A phenylalanine near the end of a helix is the landmark of this site on a DUF3775 domain-containing protein from Alphaproteobacteria. The binder is an antibody Fv, numbered sequentially along each chain. All structures and outcomes here are computed by structure prediction, not measured in an assay.

Target: MAVAESGTVDALGIDPDTGDVMMVIVDDLDWSDPMAHINALQAKIGAYLGFMNTGQLDEAMPEGAGRKRRIAIFQQYEPPGPMMQILDGLGEQLEAFDVAFGYGPLPEGYEQPA

Starting design: VH: QVQLVQSGAEVKKPGESVKVSCKASGYTLIFYFIHWVRQAPGQGLEWMGWILLVNGDPQYNEKFKGRVTITADKSTSTAYMELSSLRSEDTAVYYCARGTRKDYYWGQGTTVTVSS VL: DIQMTQSPSSLSASVGDRVTITCKASQNIYNYLAWYQQKPGKAPKLLISSASTLQSGVPSRFSGSGSGTDFTLTISSLQPEDFATYFCQQHRRVPFTFGQGTKVEIK

Here is the predicted structure of the unmutated complex.
Amino acid sequence: MAVAESGTVDALGIDPDTGDVMMVIVDDLDWSDPMAHINALQAKIGAYLGFMNTGQLDEAMPEGAGRKRRIAIFQQYEPPGPMMQILDGLGEQLEAFDVAFGYGPLPEGYEQPA
Amino acid sequence: QVQLVQSGAEVKKPGESVKVSCKASGYTLIFYFIHWVRQAPGQGLEWMGWILLVNGDPQYNEKFKGRVTITADKSTSTAYMELSSLRSEDTAVYYCARGTRKDYYWGQGTTVTVSS
Amino acid sequence: DIQMTQSPSSLSASVGDRVTITCKASQNIYNYLAWYQQKPGKAPKLLISSASTLQSGVPSRFSGSGSGTDFTLTISSLQPEDFATYFCQQHRRVPFTFGQGTKVEIK
Repeated sequence: MAVAESGTVDALGIDPDTGDVMMVIVDDLDWSDPMAHINALQAKIGAYLGFMNTGQLDEAMPEGAGRKRRIAIFQQYEPPGPMMQILDGLGEQLEAFDVAFGYGPLPEGYEQPA
Repeated sequence: QVQLVQSGAEVKKPGESVKVSCKASGYTLIFYFIHWVRQAPGQGLEWMGWILLVNGDPQYNEKFKGRVTITADKSTSTAYMELSSLRSEDTAVYYCARGTRKDYYWGQGTTVTVSS
Repeated sequence: DIQMTQSPSSLSASVGDRVTITCKASQNIYNYLAWYQQKPGKAPKLLISSASTLQSGVPSRFSGSGSGTDFTLTISSLQPEDFATYFCQQHRRVPFTFGQGTKVEIK
């Protein structure tokens, strides 16, 4: 379960439109337990901030050093409205790290890294 | 407003341990690091490690790994730094600092004196 | 570890002087550099983040420049409250090392 595995980075890339370094969370949880789901996302985001701030991101992706960072959540299940408000609040907090934030459905044809 | 309040000064003997606390208040953020930095008398600053409060994962300067333990209590917004097997050269002011990428707020410092 | 070397180690200056402090990294740190001011008996105070971003409440006479390995803190017109020790710190990778400091004293 990608989002439940807070110690892993699900995918990294350079966004070809913006040049941003993307740190991707693949969110494969449904919303049957919304607060447990939000807690898992918070832990995963925290782990990504650690990965960035230790210098590990730049080591893994030297071509992205110095670029703007972004955390993107690709969701298998659409969040309820109240959970979208919580997700938006998490994004506002990430501005203090100069990290952009977004969430949305899995892109068509997405394949999880092996 | 953000405030970091540290525990009071400590006097220790060589071989003992010290545990310094750092309570953060005035926060609405859940994503931040608590850093630990020390400064020996008349010396520069030395980064010891940090902890990400939301998930409790510490990182250490390898110089101190094995003697330093950094922990956190998310429910009280308090971080702790414990330094074991104290030596006279561990005499210093120990600071905690709350950091994101853009903001750093420092505690008032905790003087630890190690003498026989 | 990334070594941070400041120059000079100390300087004497008069009120109104332009003061320049340099910081050199042993390897490329991009713009991952902070400048701090520390007065005796006090915790450091962040002045500049990301090499050039002035912190809220810090007077505009302070400025930072540089990227890569060479960085400069400038005080355009020194004021009495600016007599302090100044440190740089890199945030490129752990451990987040500091320069040895530059003491700015009254002449």

That landmark, target Phe97, initially meets CDR-H1 and CDR-H3, while the light chain reaches target Thr54, Asp58 and Arg69.

## Mutant 1

Is heavy-chain leucine 52 to asparagine predicted to be better than the starting design, worse, or tied? Worse. Leu52 packs against target Gly46, whereas the mutant has no reliably modelled pose. Glycine leaves the helix surface exposed, which may suit a nonpolar neighbor better than an amide.

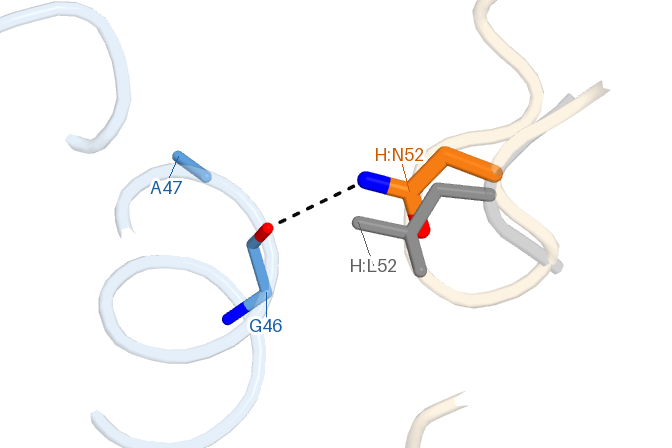
Heavy-chain leucine 52 to asparagine near target Gly46 and Ala47, with the old side chain gray, the new orange and the target blue. In every panel, a dashed line is a polar contact in that particular model; only those that persist from model to model count as bonds in the text.

## Mutant 2

What does light-chain phenylalanine 96 to tyrosine do to predicted binding? It becomes much stronger. Phe96 only grazes target Asn53, but tyrosine hydrogen-bonds to that residue's backbone. The added hydroxyl probably anchors CDR-L3 while preserving the ring. This mutant becomes the current lead.

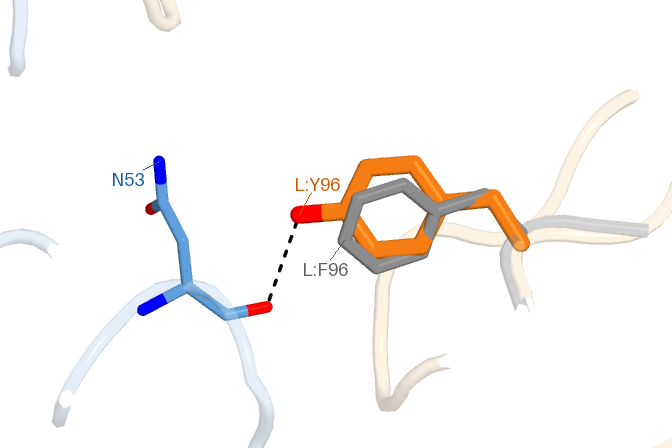
Light-chain phenylalanine 96 to tyrosine beside target Asn53.

## Mutant 3

Does light-chain arginine 92 to histidine, with tyrosine 96 to phenylalanine, gain or lose predicted affinity against the current lead? It loses a great deal. Neither residue at 92 makes much contact, but Phe96 gives up the hydrogen bond to target Asn53, and the pose shifts. The missing hydroxyl is the likely culprit, though histidine may contribute.

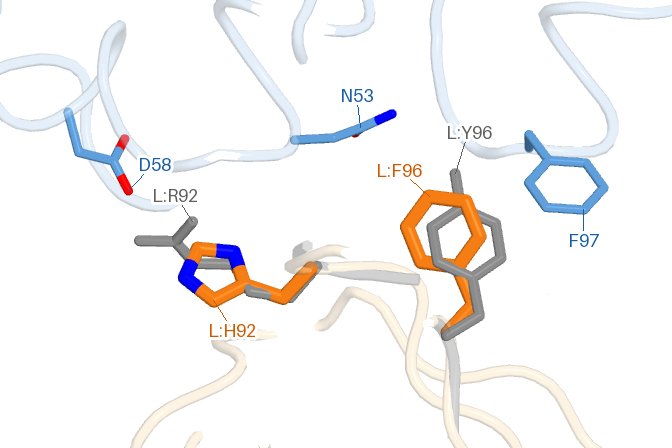
Light-chain arginine 92 to histidine and tyrosine 96 to phenylalanine, with the old binder laid onto the new pose, near target Asn53, Asp58 and Phe97.

## Mutant 4

How should light-chain tyrosine 32 to asparagine, with valine 94 to histidine, rank in prediction? Far worse. Tyr32 hydrogen-bonds to target Asp58, Arg69 and the Gly66 backbone, while the shorter asparagine holds no steady contact. His94 keeps valine's packing and backbone bond with target Thr54, so suspicion falls mainly on position 32.

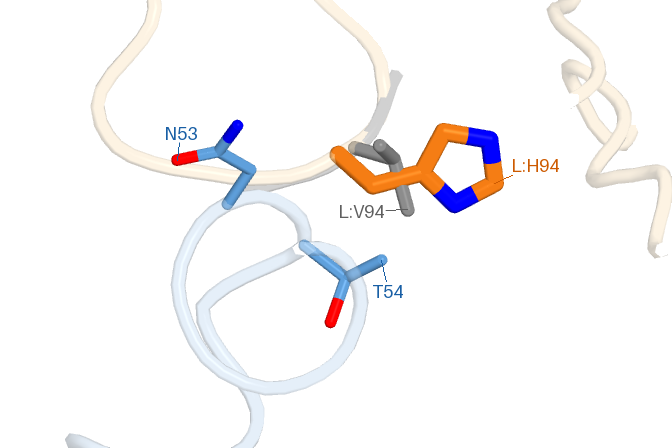
Light-chain valine 94 to histidine near target Asn53 and Thr54.

## Mutant 5

What follows from heavy-chain tryptophan 50 to alanine and threonine 100 to phenylalanine? Predicted binding weakens. Alanine loses tryptophan's packing on target Asn53 and Thr54. Phe100 reaches target Leu49, Met52, Phe97 and Val99, but forfeits threonine's hydrogen bond to the Ala96 backbone. Heavy-chain Phe31 and Phe33 also leave target Phe97, so the new ring may simply displace existing packing.

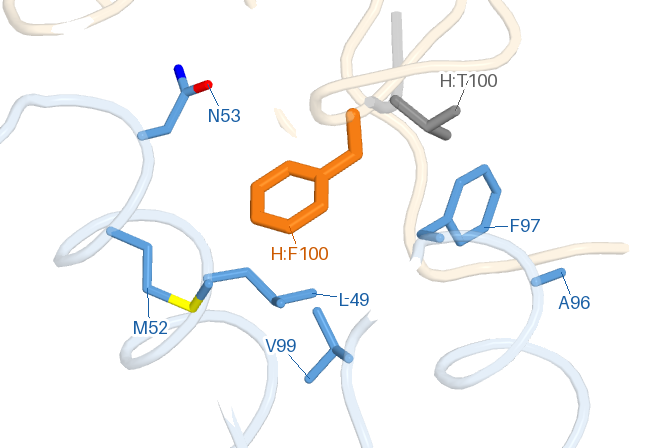
Heavy-chain threonine 100 to phenylalanine among target Leu49, Met52, Ala96, Phe97 and Val99.

## Mutant 6

Is affinity expected to rise or fall with heavy-chain tryptophan 50 and valine 54 both changed to glutamine? It falls sharply. Trp50 rests on target Asn53 and Thr54, and Val54 on target Gln42; the glutamines merely brush them. Even these polar residues seem to favor a firm packing surface, although the two losses cannot be separated.

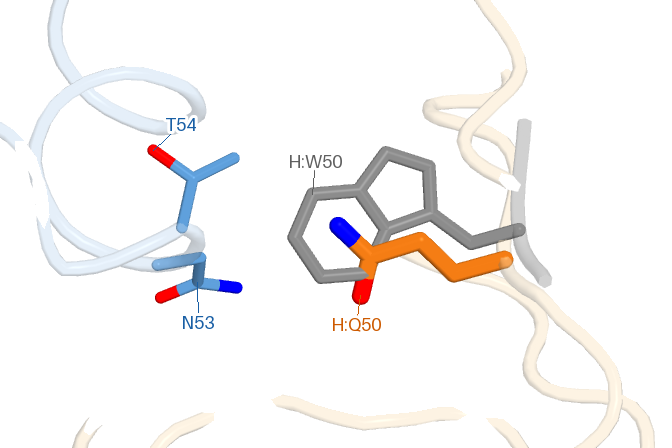
Heavy-chain tryptophan 50 to glutamine near target Asn53 and Thr54.

## Mutant 7

Better, worse or tied: what is the prediction for heavy-chain tyrosine 32 to valine with aspartate 57 to glutamate? Better. Tyr32 only skims target Phe97, and Val32, Asp57 and Glu57 have no lasting target contact, so the contacts do not explain the gain. Both mutations join the current lead.

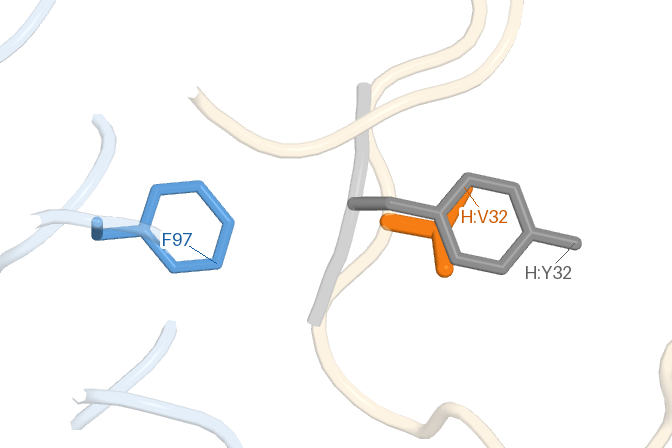
Heavy-chain tyrosine 32 to valine near target Phe97.

## Mutant 8

How do heavy-chain phenylalanine 33 to tyrosine and light-chain arginine 93 to proline affect modelled binding? It becomes much weaker. Phe33 packs on target Leu49, Gly50, Asn53 and Phe97. Tyrosine adds hydrogen bonds to Asn53 and the Gly50 backbone but leaves Leu49. Proline removes the salt bridge to target Glu59 and may constrain CDR-L3. Either mutation could be responsible.

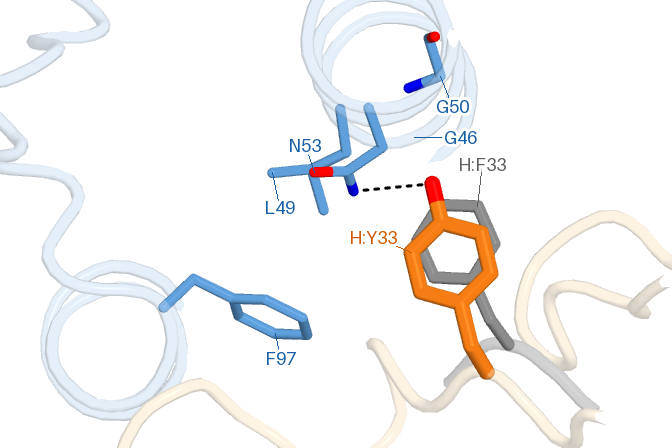
Heavy-chain phenylalanine 33 to tyrosine among target Leu49, Gly50, Asn53 and Phe97.

## Mutant 9

Does heavy-chain leucine 52 to aspartate, with light-chain tyrosine 96 to phenylalanine, gain or lose computed affinity? It loses heavily. Packing on target Gly46 dwindles to a graze, and the hydrogen bond to target Asn53 disappears. A charge probably suits the glycine surface poorly, but losing the hydroxyl could explain much of the drop.

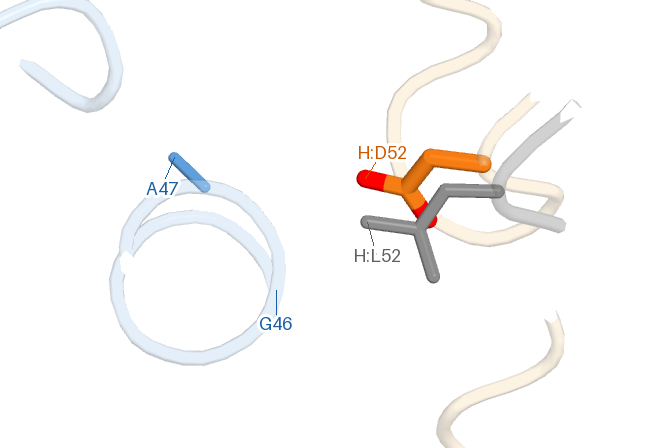
Heavy-chain leucine 52 to aspartate near target Gly46 and Ala47.

## Mutant 10

Where does prediction place heavy-chain leucine 52 to phenylalanine with light-chain tyrosine 96 to phenylalanine? Far below the current lead. No dependable pose emerges to compare with the old contacts at target Gly46 and Asn53. A ring might crowd the helix at Gly46, but the missing hydroxyl again clouds the comparison.

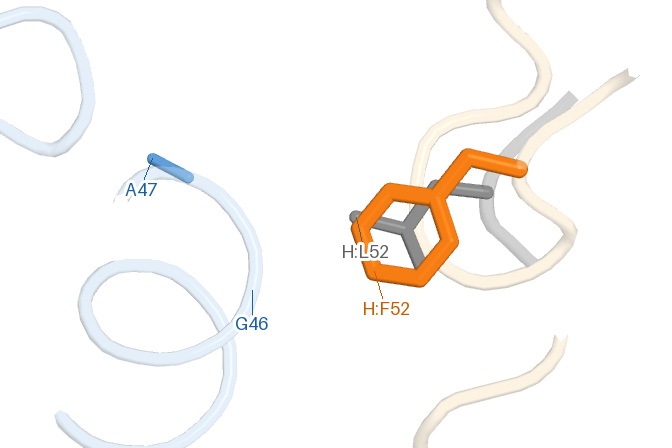
Heavy-chain leucine 52 to phenylalanine near target Gly46 and Ala47.

## Mutant 11

What consequence do heavy-chain leucine 52 to methionine and light-chain arginine 93 to lysine have? Predicted binding is essentially unchanged, and the current lead stays. Methionine, nonpolar like leucine, keeps target Gly46 and adds Gly50. Lysine loses the salt bridge to target Glu59, so either that bridge matters little or other contacts compensate.

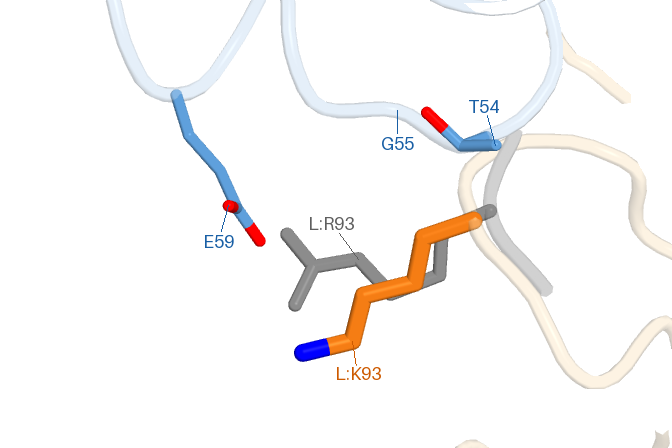
Light-chain arginine 93 to lysine near target Thr54, Gly55 and Glu59.

## Mutant 12

Is predicted affinity gained or lost with heavy-chain phenylalanine 33 and light-chain tyrosine 30 both changed to leucine? It is lost. Leu33 drops target Leu49 and Gly50 and scarcely reaches Asn53 and Phe97. Leu30 keeps target Ala65 but loses Gly66. Both leucines appear to cover less surface than the rings they replace.

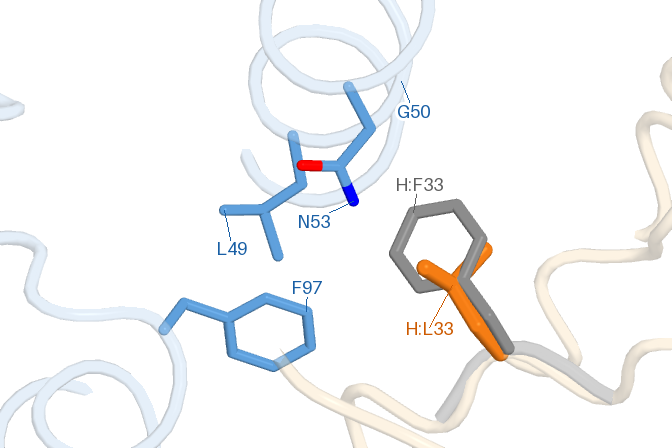
Heavy-chain phenylalanine 33 to leucine near target Leu49, Gly50, Asn53 and Phe97.

## Mutant 13

Is heavy-chain phenylalanine 33 to threonine predicted to be better, worse or tied? Far worse. The ring's packing on target Leu49, Gly50, Asn53 and Phe97 vanishes. This lone mutation isolates position 33, and suggests that a small polar side chain cannot span this largely nonpolar patch.

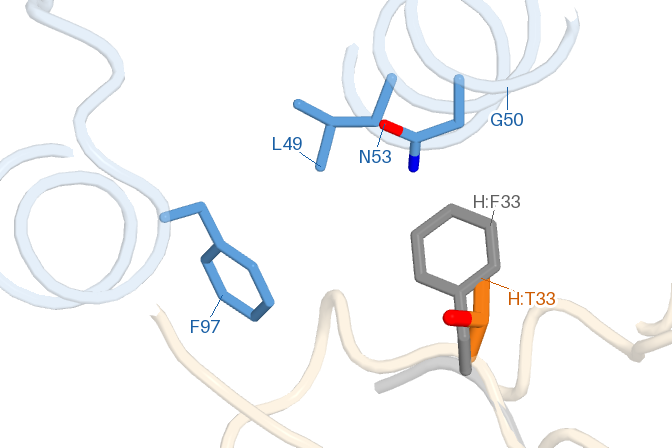
Heavy-chain phenylalanine 33 to threonine near target Leu49, Gly50, Asn53 and Phe97.

## Mutant 14

What happens to modelled binding with heavy-chain leucine 29 to aspartate and isoleucine 30 to valine? It becomes stronger. Asp29 packs on target Gln93 as leucine does. Val30 retains isoleucine's contact with target Gln42 and backbone bond to Gln93, and adds packing on Leu90 and Gln93. The smaller side chain may seat more closely, but the credit belongs to the pair, which enters the current lead.

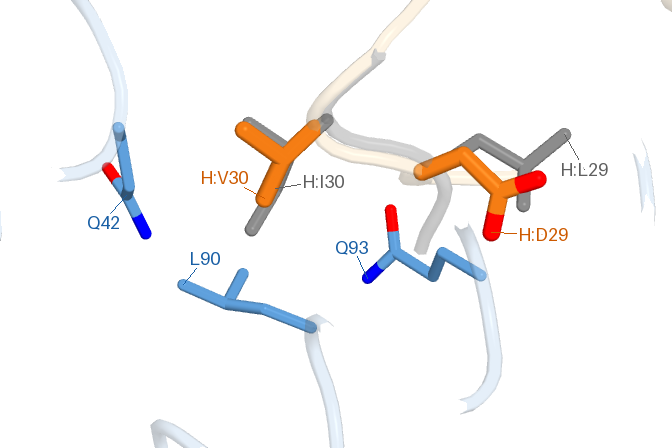
Heavy-chain isoleucine 30 to valine and leucine 29 to aspartate near target Gln42, Leu90 and Gln93.

## Mutant 15

Does heavy-chain proline 58 to threonine, with light-chain threonine 53 to serine, gain or lose predicted affinity? Neither; it is roughly conserved. Neither position steadily touches the target before or after, which fits the tie. The current lead stays.

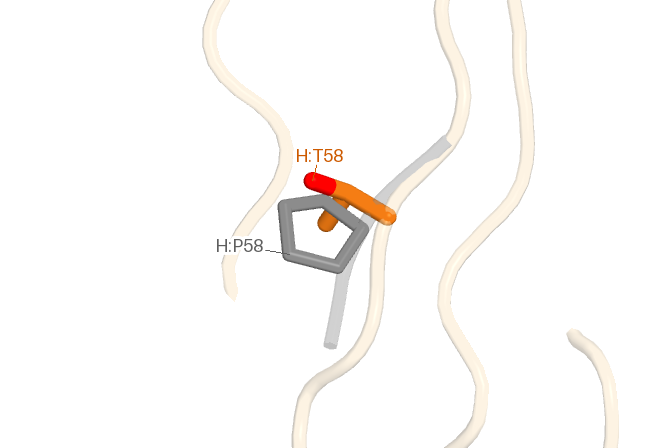
Heavy-chain proline 58 to threonine, with no target residue close enough to be drawn.

## Mutant 16

How does heavy-chain valine 30 to leucine, with valine 54 to glutamate, compare in prediction? It is worse. Leu30 holds target Gln93 but loses Gln42 and Leu90, and Glu54 surrenders valine's packing on Gln42. A new salt bridge from heavy-chain Arg101 to target Asp98 apparently cannot make up for this.

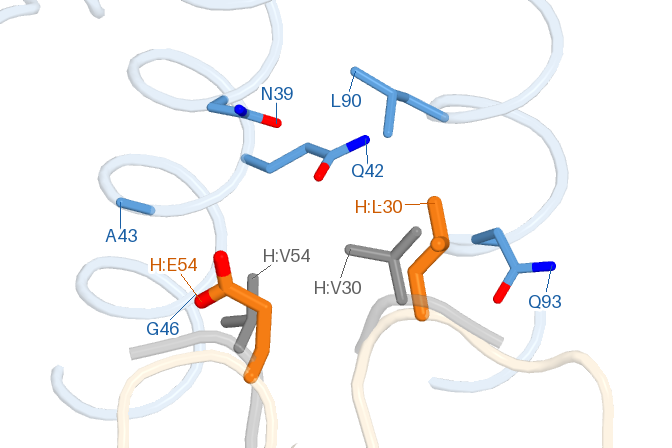
Heavy-chain valine 30 to leucine and valine 54 to glutamate near target Gln42, Leu90 and Gln93.

## What the target favors

Mutant 14 is the best design overall, predicted to bind far better than the start, with a confidently modelled interface. It carries light-chain Tyr96 and heavy-chain Asp29, Val30, Val32 and Glu57.

Final design: VH: QVQLVQSGAEVKKPGESVKVSCKASGYTDVFVFIHWVRQAPGQGLEWMGWILLVNGEPQYNEKFKGRVTITADKSTSTAYMELSSLRSEDTAVYYCARGTRKDYYWGQGTTVTVSS VL: DIQMTQSPSSLSASVGDRVTITCKASQNIYNYLAWYQQKPGKAPKLLISSASTLQSGVPSRFSGSGSGTDFTLTISSLQPEDFATYFCQQHRRVPYTFGQGTKVEIK

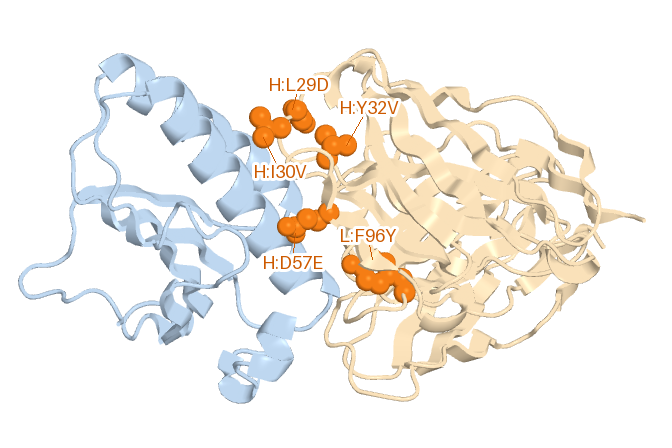
The final complex, with the target pale blue, the binder pale orange and side chains that differ from the start as orange spheres.

The predictions favor aromatic packing around target Leu49 and Phe97, supplied by heavy-chain Phe33 and the never-mutated Phe31, with hydrogen bonds to the target backbone nearby. The best-supported bond joins light-chain Tyr96 to target Asn53; heavy-chain Thr100, Arg101 and Lys102 add others at target Glu95 and Ala96.

With less certainty, because the evidence comes mostly from paired mutations, they favor heavy-chain Trp50 over target Asn53 and Thr54, leucine or methionine at heavy-chain 52 against target Gly46, compact valines at heavy-chain 30 and 54 beside target Gln42, and light-chain Tyr32 reaching target Arg69. They argue against removing the Tyr96 hydroxyl, shrinking the contacting aromatic rings, or putting polar side chains where the heavy chain packs against target Gln42 and Gly46.